The target is a desulfoferrodoxin family protein from Eubacteriales.

Target sequence: MLHTQFYVCPVCGNVIYAAGEGAFNCCGISLPPLQPEEPDEAHFMHLELVDGERYVRIAHPMTKSHYISFFACVTSDRVILTKLYPEQNPEVCLPMRGHGWIYAYCNQHGLFRVHV

Starting minibinder sequence: DPYSRPKAAFQIEAEGRAFIVFKYRVGNLTVVRIYEHFSDGELVYVPESEFELSKNFKEKELNEKIKEVMAKNGVKVSL

Here is the predicted structure of the unmutated complex.
């Protein structure tokens, strides 16, 4: 799998991914790399194959103060990130083939990942 | 070092001031620390703002503890 680090600005919600750690600033803040965890019940990822793509959804609020701000998949040779915004449905179709990690970031509760 | 890699961070605003709430995984605990964020980019630790929660804490528990520690610093937070 590609070694991928995620960084999120707590002020503006900007997201950075990189092939390793680096020094990144956003909104005057030196951003630390995030630590991914296994989802809890509130962030459980429902997964389905649809026309050979990976459909992902979470039963989660999508308000301005509390939402899933991105999904990403990481495979042996690519990273694909889809940015979401409040009032969207908390779902994505990722053009992901084969094995890898699926990430979801909740702006209140952090970065989660599952292996597929 | 668990304090170099937070699991989450978010901003709260109160009384015209900005604060960053960092959450860290330390063993089976979630540890929270709160810093005031100033316009020059400085993050200053809010005194006595560190607290622990269980790994599977509920959002209500987090918000109640944030309000409690910020109130001890004379800051009223709406969460």
């Amino acid at each position: 799998m590609l070694h991928t680090q995620f960084y999120v600005c707590p002020v503006c919600g900007n997201v950075i991914y990189a092939a390793g750690e680096g020094a990144f600033n956003c909104c005057g803040i030196s951003l630390p790399p995030l630590q991914p965890e296994e989802p809890d019940e509130a962030h459980f990822m429902h997964l389905e194959l649809v026309d050979g793509e990976r459909y992902v959804r979470i039963a989660h609020p999508m308000t301005k103060s509390h939402y899933i701000s991105f999904f990403a998949c990481v495979t042996s040779d690519r990273v694909i990130l889809t940015k979401l915004y409040p009032e969207q449905n908390p779902e994505v179709c990722l053009p992901m083939r084969g094995h890898g990690w699926i990430y979801a970031y909740c702006n209140q509760h952090g970065l989660f990942r599952v292996h597929v | 070092d668990p304090y170099s890699r937070p699991k989450a961070a978010f901003q709260i605003e109160a009384e015209g001031r900005a604060f960053i709430v960092f959450k860290y995984r330390v063993g089976n605990l979630t540890v929270v620390r709160i810093y005031e964020h100033f316009s020059d980019g400085e993050l200053v630790y809010v005194p006595e703002s560190e607290f622990e929660l269980s790994k599977n804490f509920k959002e209500k528990e987090l918000n109640e503890k944030i309000k409690e520690v910020m109130a001890k610093n004379g800051v009223k937070v709406s969460l």

Every structure and binding outcome described here comes from computation, with no experimental measurement behind it.

Problem: Binder Ala8, in strand 1, grazes target Gln108, His109 and Gly110, while Gly41, in strand 4, grazes target Gly28. What does Ala8→Tyr + Gly41→Ser do?

Solution: Predicted affinity decreases, so the starting sequence remains the working design. The mutant has no reliable modelled pose. Either larger side chain might crowd the interface, but their effects cannot be separated.

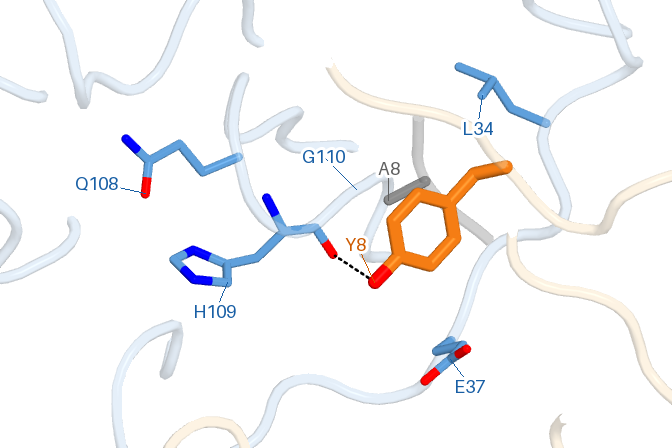
Ala8→Tyr is shown near target Gln108, His109 and Gly110, with the old side chain gray, the new one orange and target residues blue. These views use one predicted model apiece and draw its polar contacts as dashes; a bond that most other predictions lack is treated as absent in the text.

Problem: Binder Ile20, in strand 2, rests against target Pro10 and Ile29. How does Ile20→Met fare?

Solution: The mutant is predicted to bind worse and is dropped. Its placement is uncertain, but flexible methionine may fit this hydrophobic patch less well than a stiffer side chain.

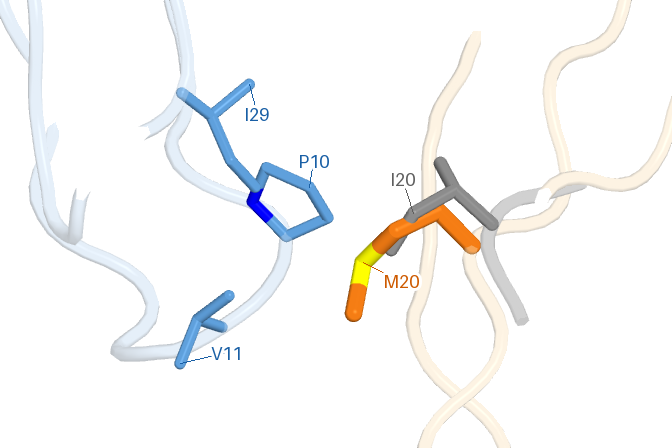
Ile20→Met appears beside target Pro10, Val11 and Ile29.

Problem: In strand 3, binder His37 contacts target Ile29. What follows from His37→Arg?

Solution: Predicted affinity increases, and Arg37 enters the working design. It reaches target Val11 as well as Ile29. Both are nonpolar, which suggests that arginine's hydrocarbon stem suits this surface better than the polar histidine ring.

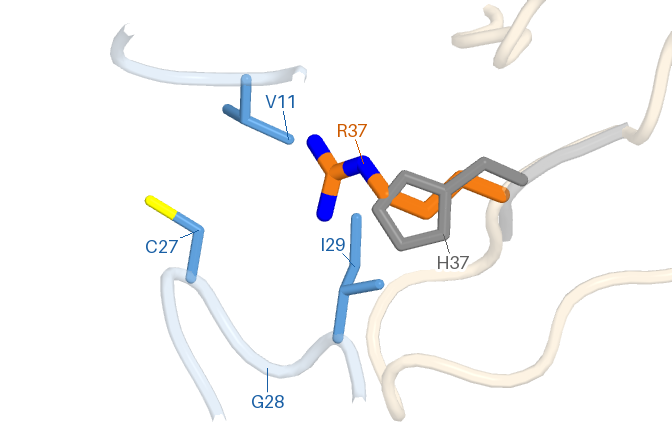
Target Val11, Cys27, Gly28 and Ile29 are drawn around His37→Arg.

Problem: Binder Ala8 lies at the fringe of target Leu34, Tyr105 and the stretch from Asn107 to Gly110. What is the effect of Ala8→Met?

Solution: The substitution is predicted to be tolerated, without a gain, and Ala8 stays. Methionine presses against target Tyr105, Gln108, His109 and Gly110, and contacts appear elsewhere too. However, binder Arg5 loses hydrogen bonds to target Gln5 and Gln35, and binder Pro6 loses its backbone bond to Gln35, so the changes may cancel.

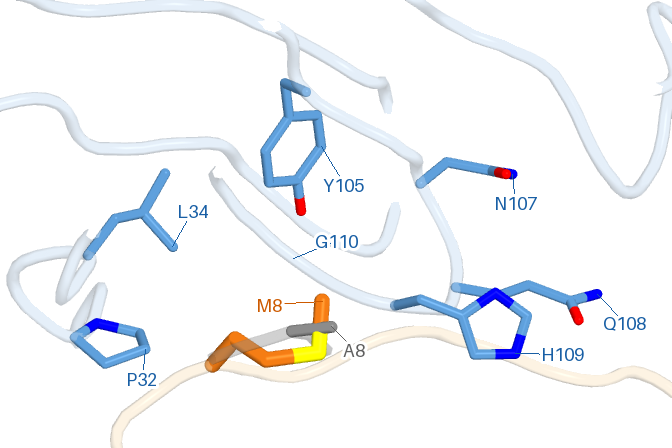
Ala8→Met is seen with target residues including Tyr105, Gln108, His109 and Gly110.

Problem: With binder Ala8 still only skimming that surface, how does Ala8→Val compare?

Solution: Predicted affinity is essentially unchanged, and valine is not kept. It contacts target His109 and Gly110, but extra nonpolar packing here seems to bring little.

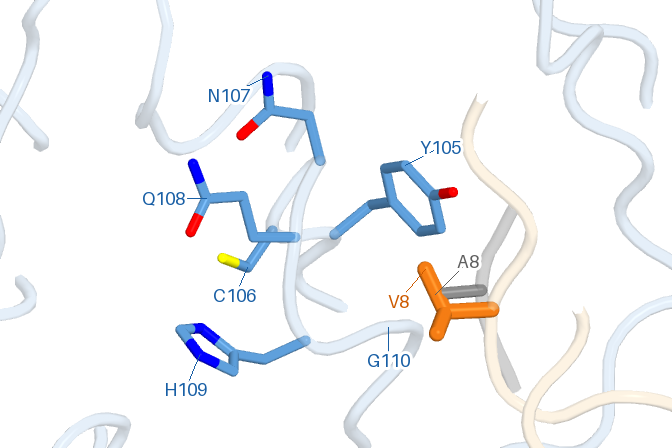
Ala8→Val is shown against the target segment from Tyr105 to Gly110.

Problem: Binder Ala9, in strand 1, sits on target Pro10, and binder Arg37 lies across target Val11 and Ile29. What happens with Ala9→Glu + Arg37→Lys?

Solution: The result is a large predicted loss, and the pair is rejected. No dependable pose emerges. Burying a carboxylate against proline could be costly, although lysine may also be a poor replacement for arginine.

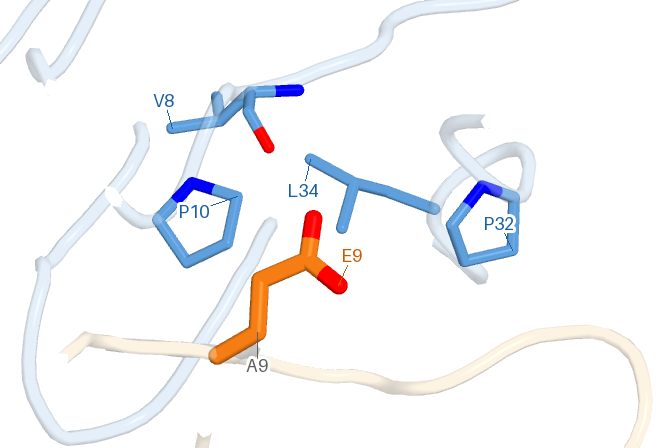
Ala9→Glu is drawn with target Val8, Pro10, Pro32 and Leu34.

Problem: Binder Ile20 still contacts target Pro10 and Ile29. What does Ile20→Met do now that the binder carries Arg37?

Solution: It is again computed to be unfavorable, and Ile20 stays. The complex once more cannot be modelled with confidence, suggesting that methionine fits poorly with either histidine or arginine at binder position 37.

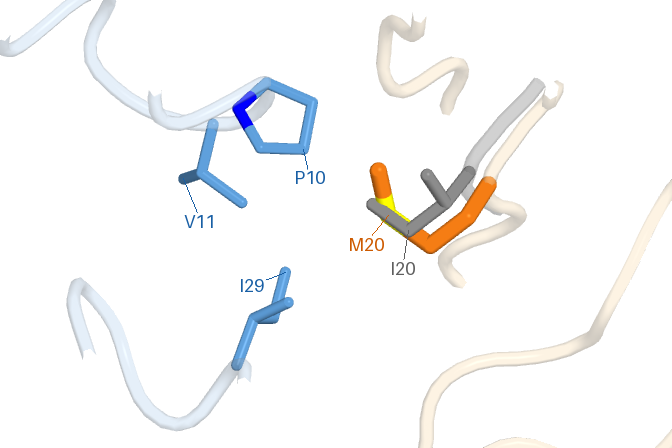
Target Pro10, Val11 and Ile29 accompany Ile20→Met.

Problem: Binder Arg37 touches target Val11 and Ile29. How does the uncharged replacement Arg37→Leu perform?

Solution: The mutant is predicted to bind about as well, and Arg37 is retained. Leucine contacts only target Ile29, so neither the charge nor the reach to Val11 appears essential. Aliphatic contact with Ile29 may be what both residues supply.

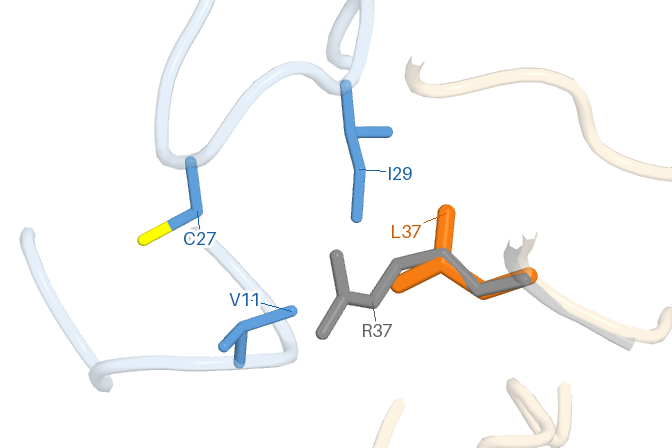
Arg37→Leu appears next to target Val11, Cys27 and Ile29.

Problem: In the binder's N-terminal loop, Arg5 forms a salt bridge with target Glu21, hydrogen-bonds to Gln5 and Gln35, and leans on Pro33. Binder Pro6 meets target Pro32 and makes a backbone hydrogen bond with Gln35. What comes of Arg5→Gln + Pro6→Arg?

Solution: Predicted affinity decreases sharply, and neither substitution is kept. The mutant lacks a trustworthy pose. Glutamine cannot form the salt bridge, and removing proline may loosen the loop, so either could contribute.

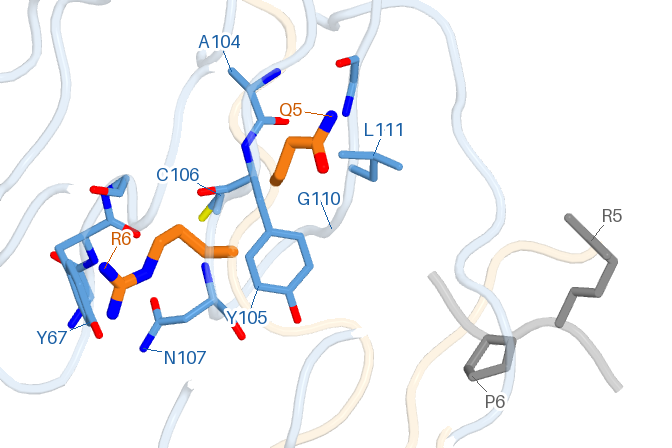
Arg5→Gln + Pro6→Arg is overlaid on the earlier design's pose, with target residues including His66, Tyr105 and Leu111.

Problem: Binder Leu43, in strand 4, brushes target Ile29. What does shortening it through Leu43→Val do?

Solution: The substitution is computed to be neutral, and Leu43 remains. Valine has no lasting target contact, and binder Lys7 loses a hydrogen bond to the target His109 backbone. Apparently neither interaction is decisive here.

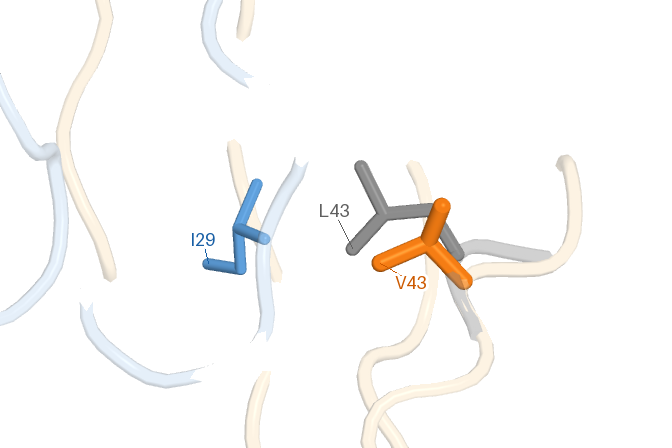
Leu43→Val is shown with target Ile29.

Problem: Binder Ser4, in the N-terminal loop, makes only glancing contact with target Pro32 and Pro33. How does Ser4→Gly fare?

Solution: Glycine is predicted to be damaging and is discarded. It makes no persistent contact, and the binder loses the hydrogen bonds from Arg5 to target Gln35 and from Lys7 to target His109, along with Ala9's packing on target Pro10. Added backbone freedom may unsettle the neighboring residues.

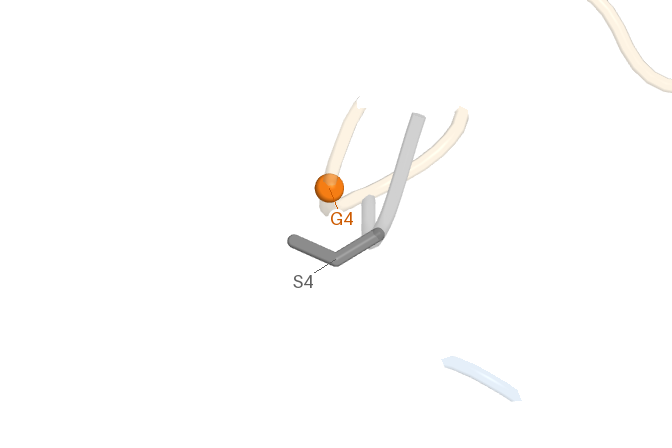
Ser4→Gly is pictured with no target residue near enough to draw.

Problem: Binder Phe10, in strand 1, lightly touches target Pro10, Asn107 and Gln108, while binder Ile20 rests on target Pro10 and Ile29. What is expected of Phe10→Val + Ile20→Phe?

Solution: Predicted affinity holds about level, and the working design is unchanged. Val10 keeps the same light contacts, and Phe20 adds target Val11. Binder Gln11 gains contact with target Pro10, but binder Phe22 leaves target Pro32. The patch seems to accept a rigid ring, at least in this pairing.

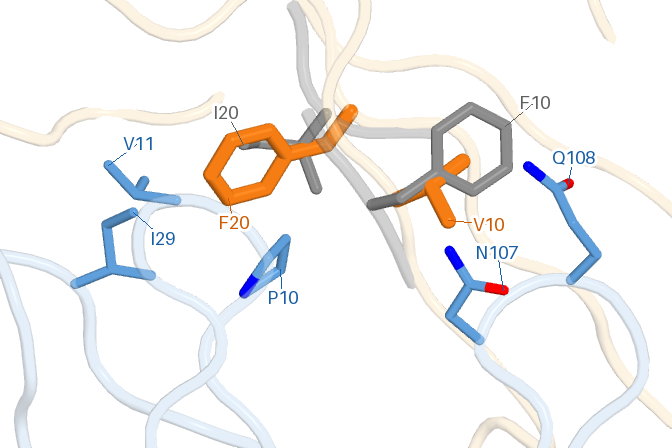
Phe10→Val + Ile20→Phe is drawn among target Pro10, Val11, Ile29, Asn107 and Gln108.

Problem: Binder Ala8 sits loosely by target Tyr105 and Gln108, and binder Arg33, in strand 3, has no consistent target partner. What does Ala8→Ser + Arg33→Gln bring?

Solution: It brings a predicted gain, and both substitutions are carried forward. Ser8 packs against target Tyr105 and hydrogen-bonds to the Gln108 backbone, while binder Arg5 gains packing on target Gln35. A small hydrogen-bond donor may suit this site better than nonpolar bulk, though a contribution from Gln33 cannot be excluded.

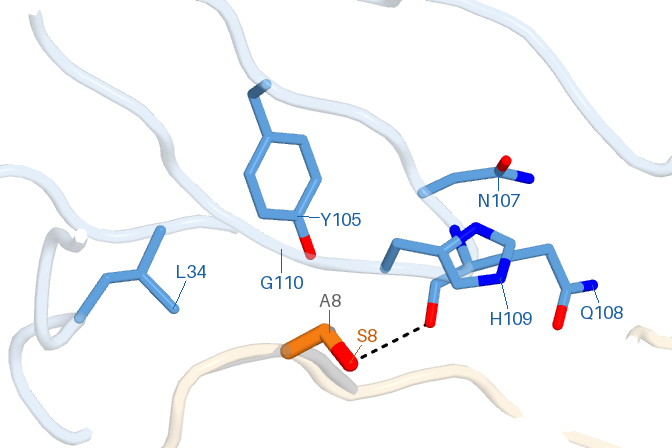
Ala8→Ser appears with target Leu34, Tyr105 and Asn107 through Gly110.

Problem: Binder Phe57, in a loop, lies against target His109 and hydrogen-bonds to it through its own backbone. What is the effect of Phe57→Ser?

Solution: Serine is predicted to be tolerated, with little change, and is not adopted. It has no stable target contact, but binder Ser8 picks up target His109 and binder Phe10 picks up Gln108. These may offset that loss and others at target Gln35 and Val11.

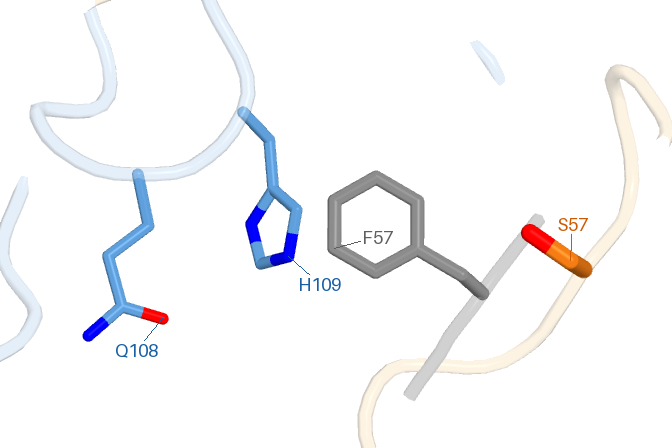
Phe57→Ser is shown beside target Gln108 and His109.

Problem: Binder Ser4 just reaches target Pro32 and Pro33. What happens with the aromatic replacement Ser4→Phe?

Solution: The mutant is predicted to bind worse, so Ser4 stays. The ring finds no steady partner, and binder Lys23 gains packing on target Gln108, which does not explain the loss. Since glycine is also unfavorable, serine may help shape the loop.

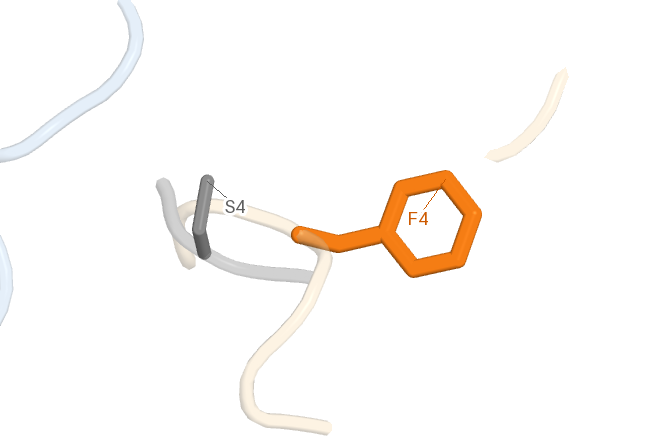
Ser4→Phe is displayed without target residues, as none lies close enough.

Problem: Binder Lys23, in strand 2, donates a hydrogen bond to the backbone of target Gln108. How does Lys23→Leu compare?

Solution: Leucine is computed to be favorable and joins the working design. It hardly touches target Gln108, but binder Ser8 and Phe10 now pack there, and the binder's Ala9 backbone hydrogen-bonds to target Tyr105. Removing lysine may let strand 1 settle more closely.

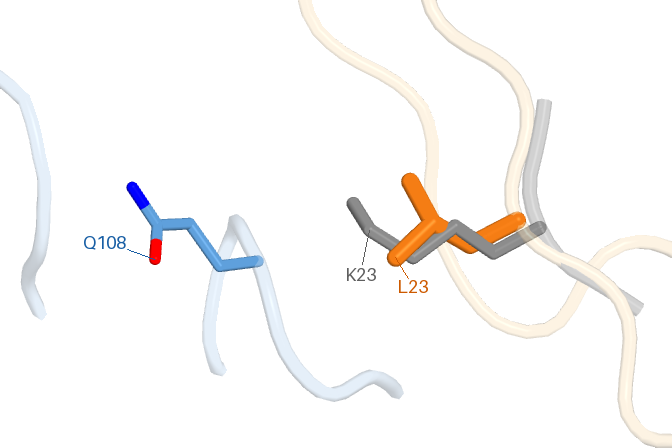
Lys23→Leu is drawn next to target Gln108.

Problem: Binder Arg5 pairs with target Glu21, hydrogen-bonds to Gln5 and the Leu34 backbone, and contacts Pro33 and Gln35. Binder Ser8 touches target Tyr105 and Gln108, bonding to the latter's backbone. What follows from Arg5→Lys + Ser8→Val?

Solution: Predicted affinity decreases, and the pair is set aside. Lys5 keeps target Gln5, Pro33 and Gln35 but lacks the salt bridge and the Leu34 bond. Val8 contacts target Gln108, His109 and Gly110 without a hydrogen bond, and binder Ala9 loses its bond to target Tyr105. The missing polar interactions are a plausible cause, though neither substitution is tested alone in this background.

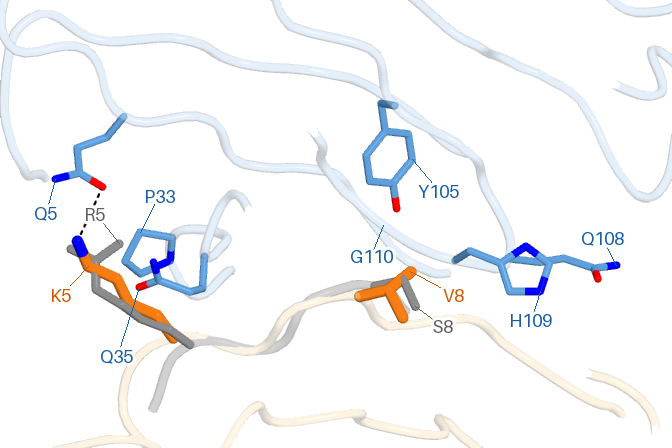
Arg5→Lys + Ser8→Val appears with target residues including Gln5, Pro33, Gln35, Tyr105 and Gln108.

Problem: Binder Leu43 now rests against target Ile29. What does Leu43→Phe do?

Solution: It is predicted to be strongly damaging, and Leu43 is kept. The ring still meets Ile29 and binder Asn56 gains contact with target Asp40, but binder Ala9 loses its bond to target Tyr105 and Phe10 its packing on target Gln108. Given that smaller valine is tolerated, extra bulk may shift strand 1 out of place.

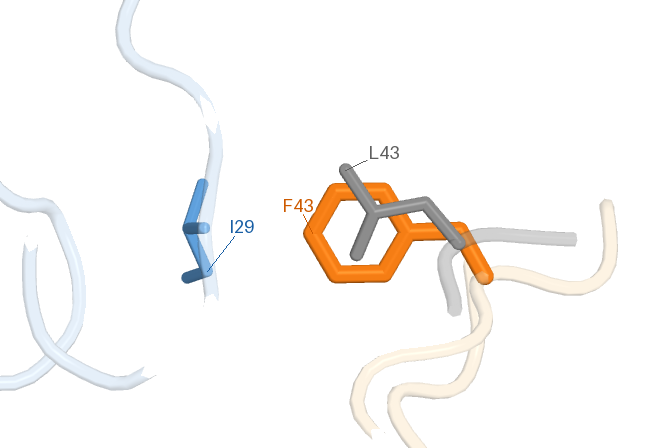
Target Ile29 is shown alongside Leu43→Phe.

Problem: Binder Asn56 grazes target Asp40, and its loop neighbor Phe57 meets target His109 through packing and a backbone hydrogen bond. How does Asn56→His + Phe57→Leu fare?

Solution: The mutant is predicted to bind better and becomes the working design. His56 still only grazes Asp40, and Leu57 contacts His109 without the hydrogen bond. Binder Lys7 gains packing on target Glu37, as does Glu59, in the binder's helix, on target His109, while some other contacts disappear. A subtle repacking may be responsible, but neither substitution can be credited alone.

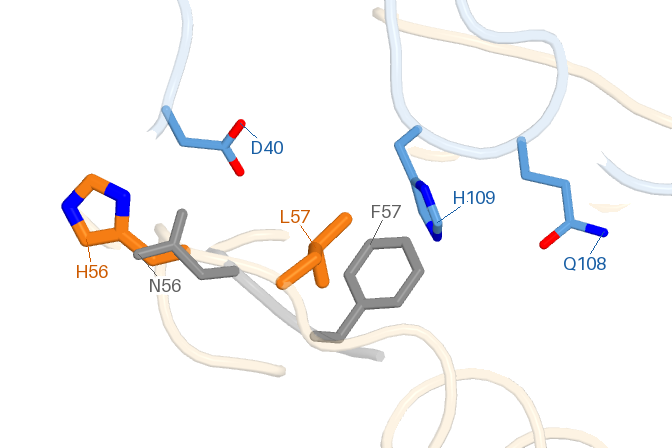
Asn56→His + Phe57→Leu is drawn with target Asp40, Gln108 and His109.

This last working design is the best overall and is predicted to bind far better than the start. It carries Ala8→Ser + Lys23→Leu + Arg33→Gln + His37→Arg + Asn56→His + Phe57→Leu.

Final sequence: DPYSRPKSAFQIEAEGRAFIVFLYRVGNLTVVQIYERFSDGELVYVPESEFELSKHLKEKELNEKIKEVMAKNGVKVSL

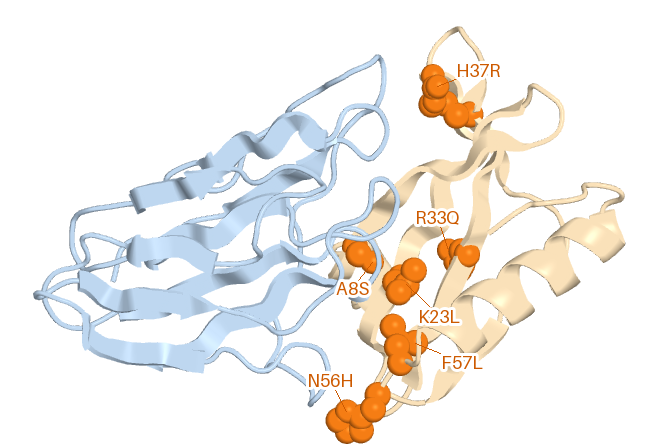
The whole final complex shows the target in pale blue and the binder in pale orange, with side chains that differ from the start as orange spheres.

The predictions favor an interface built around binder residues 5 to 11. Arg5 pairs with target Glu21, Pro6 rests on target Pro32, and Lys7 joins Arg25 in salt bridges to target Glu37. This segment's backbone hydrogen-bonds to target Pro10, Gln35, Tyr105 and Leu111. Its favored form has small central residues: serine at position 8 to bond to the target Gln108 backbone, and alanine at 9 against target Pro10.

Around that segment, the models favor nonpolar contact with target Pro10, Val11 and Ile29, using isoleucine or possibly phenylalanine at binder position 20, arginine or leucine at 37, and a modest aliphatic residue at 43. Leucine is preferred to lysine at 23. Binder Leu57 and Glu59 cover target His109, although position 57 appears forgiving.

The predictions argue against methionine at binder position 20, phenylalanine at 43, and glycine or phenylalanine at 4. With less certainty, because they come from paired substitutions, they also discourage replacing Arg5 or Pro6 and introducing tyrosine at 8 or glutamate at 9. Overall, they favor side chains that preserve the hydrogen bonds of the N-terminal loop and first strand over those that merely add bulk.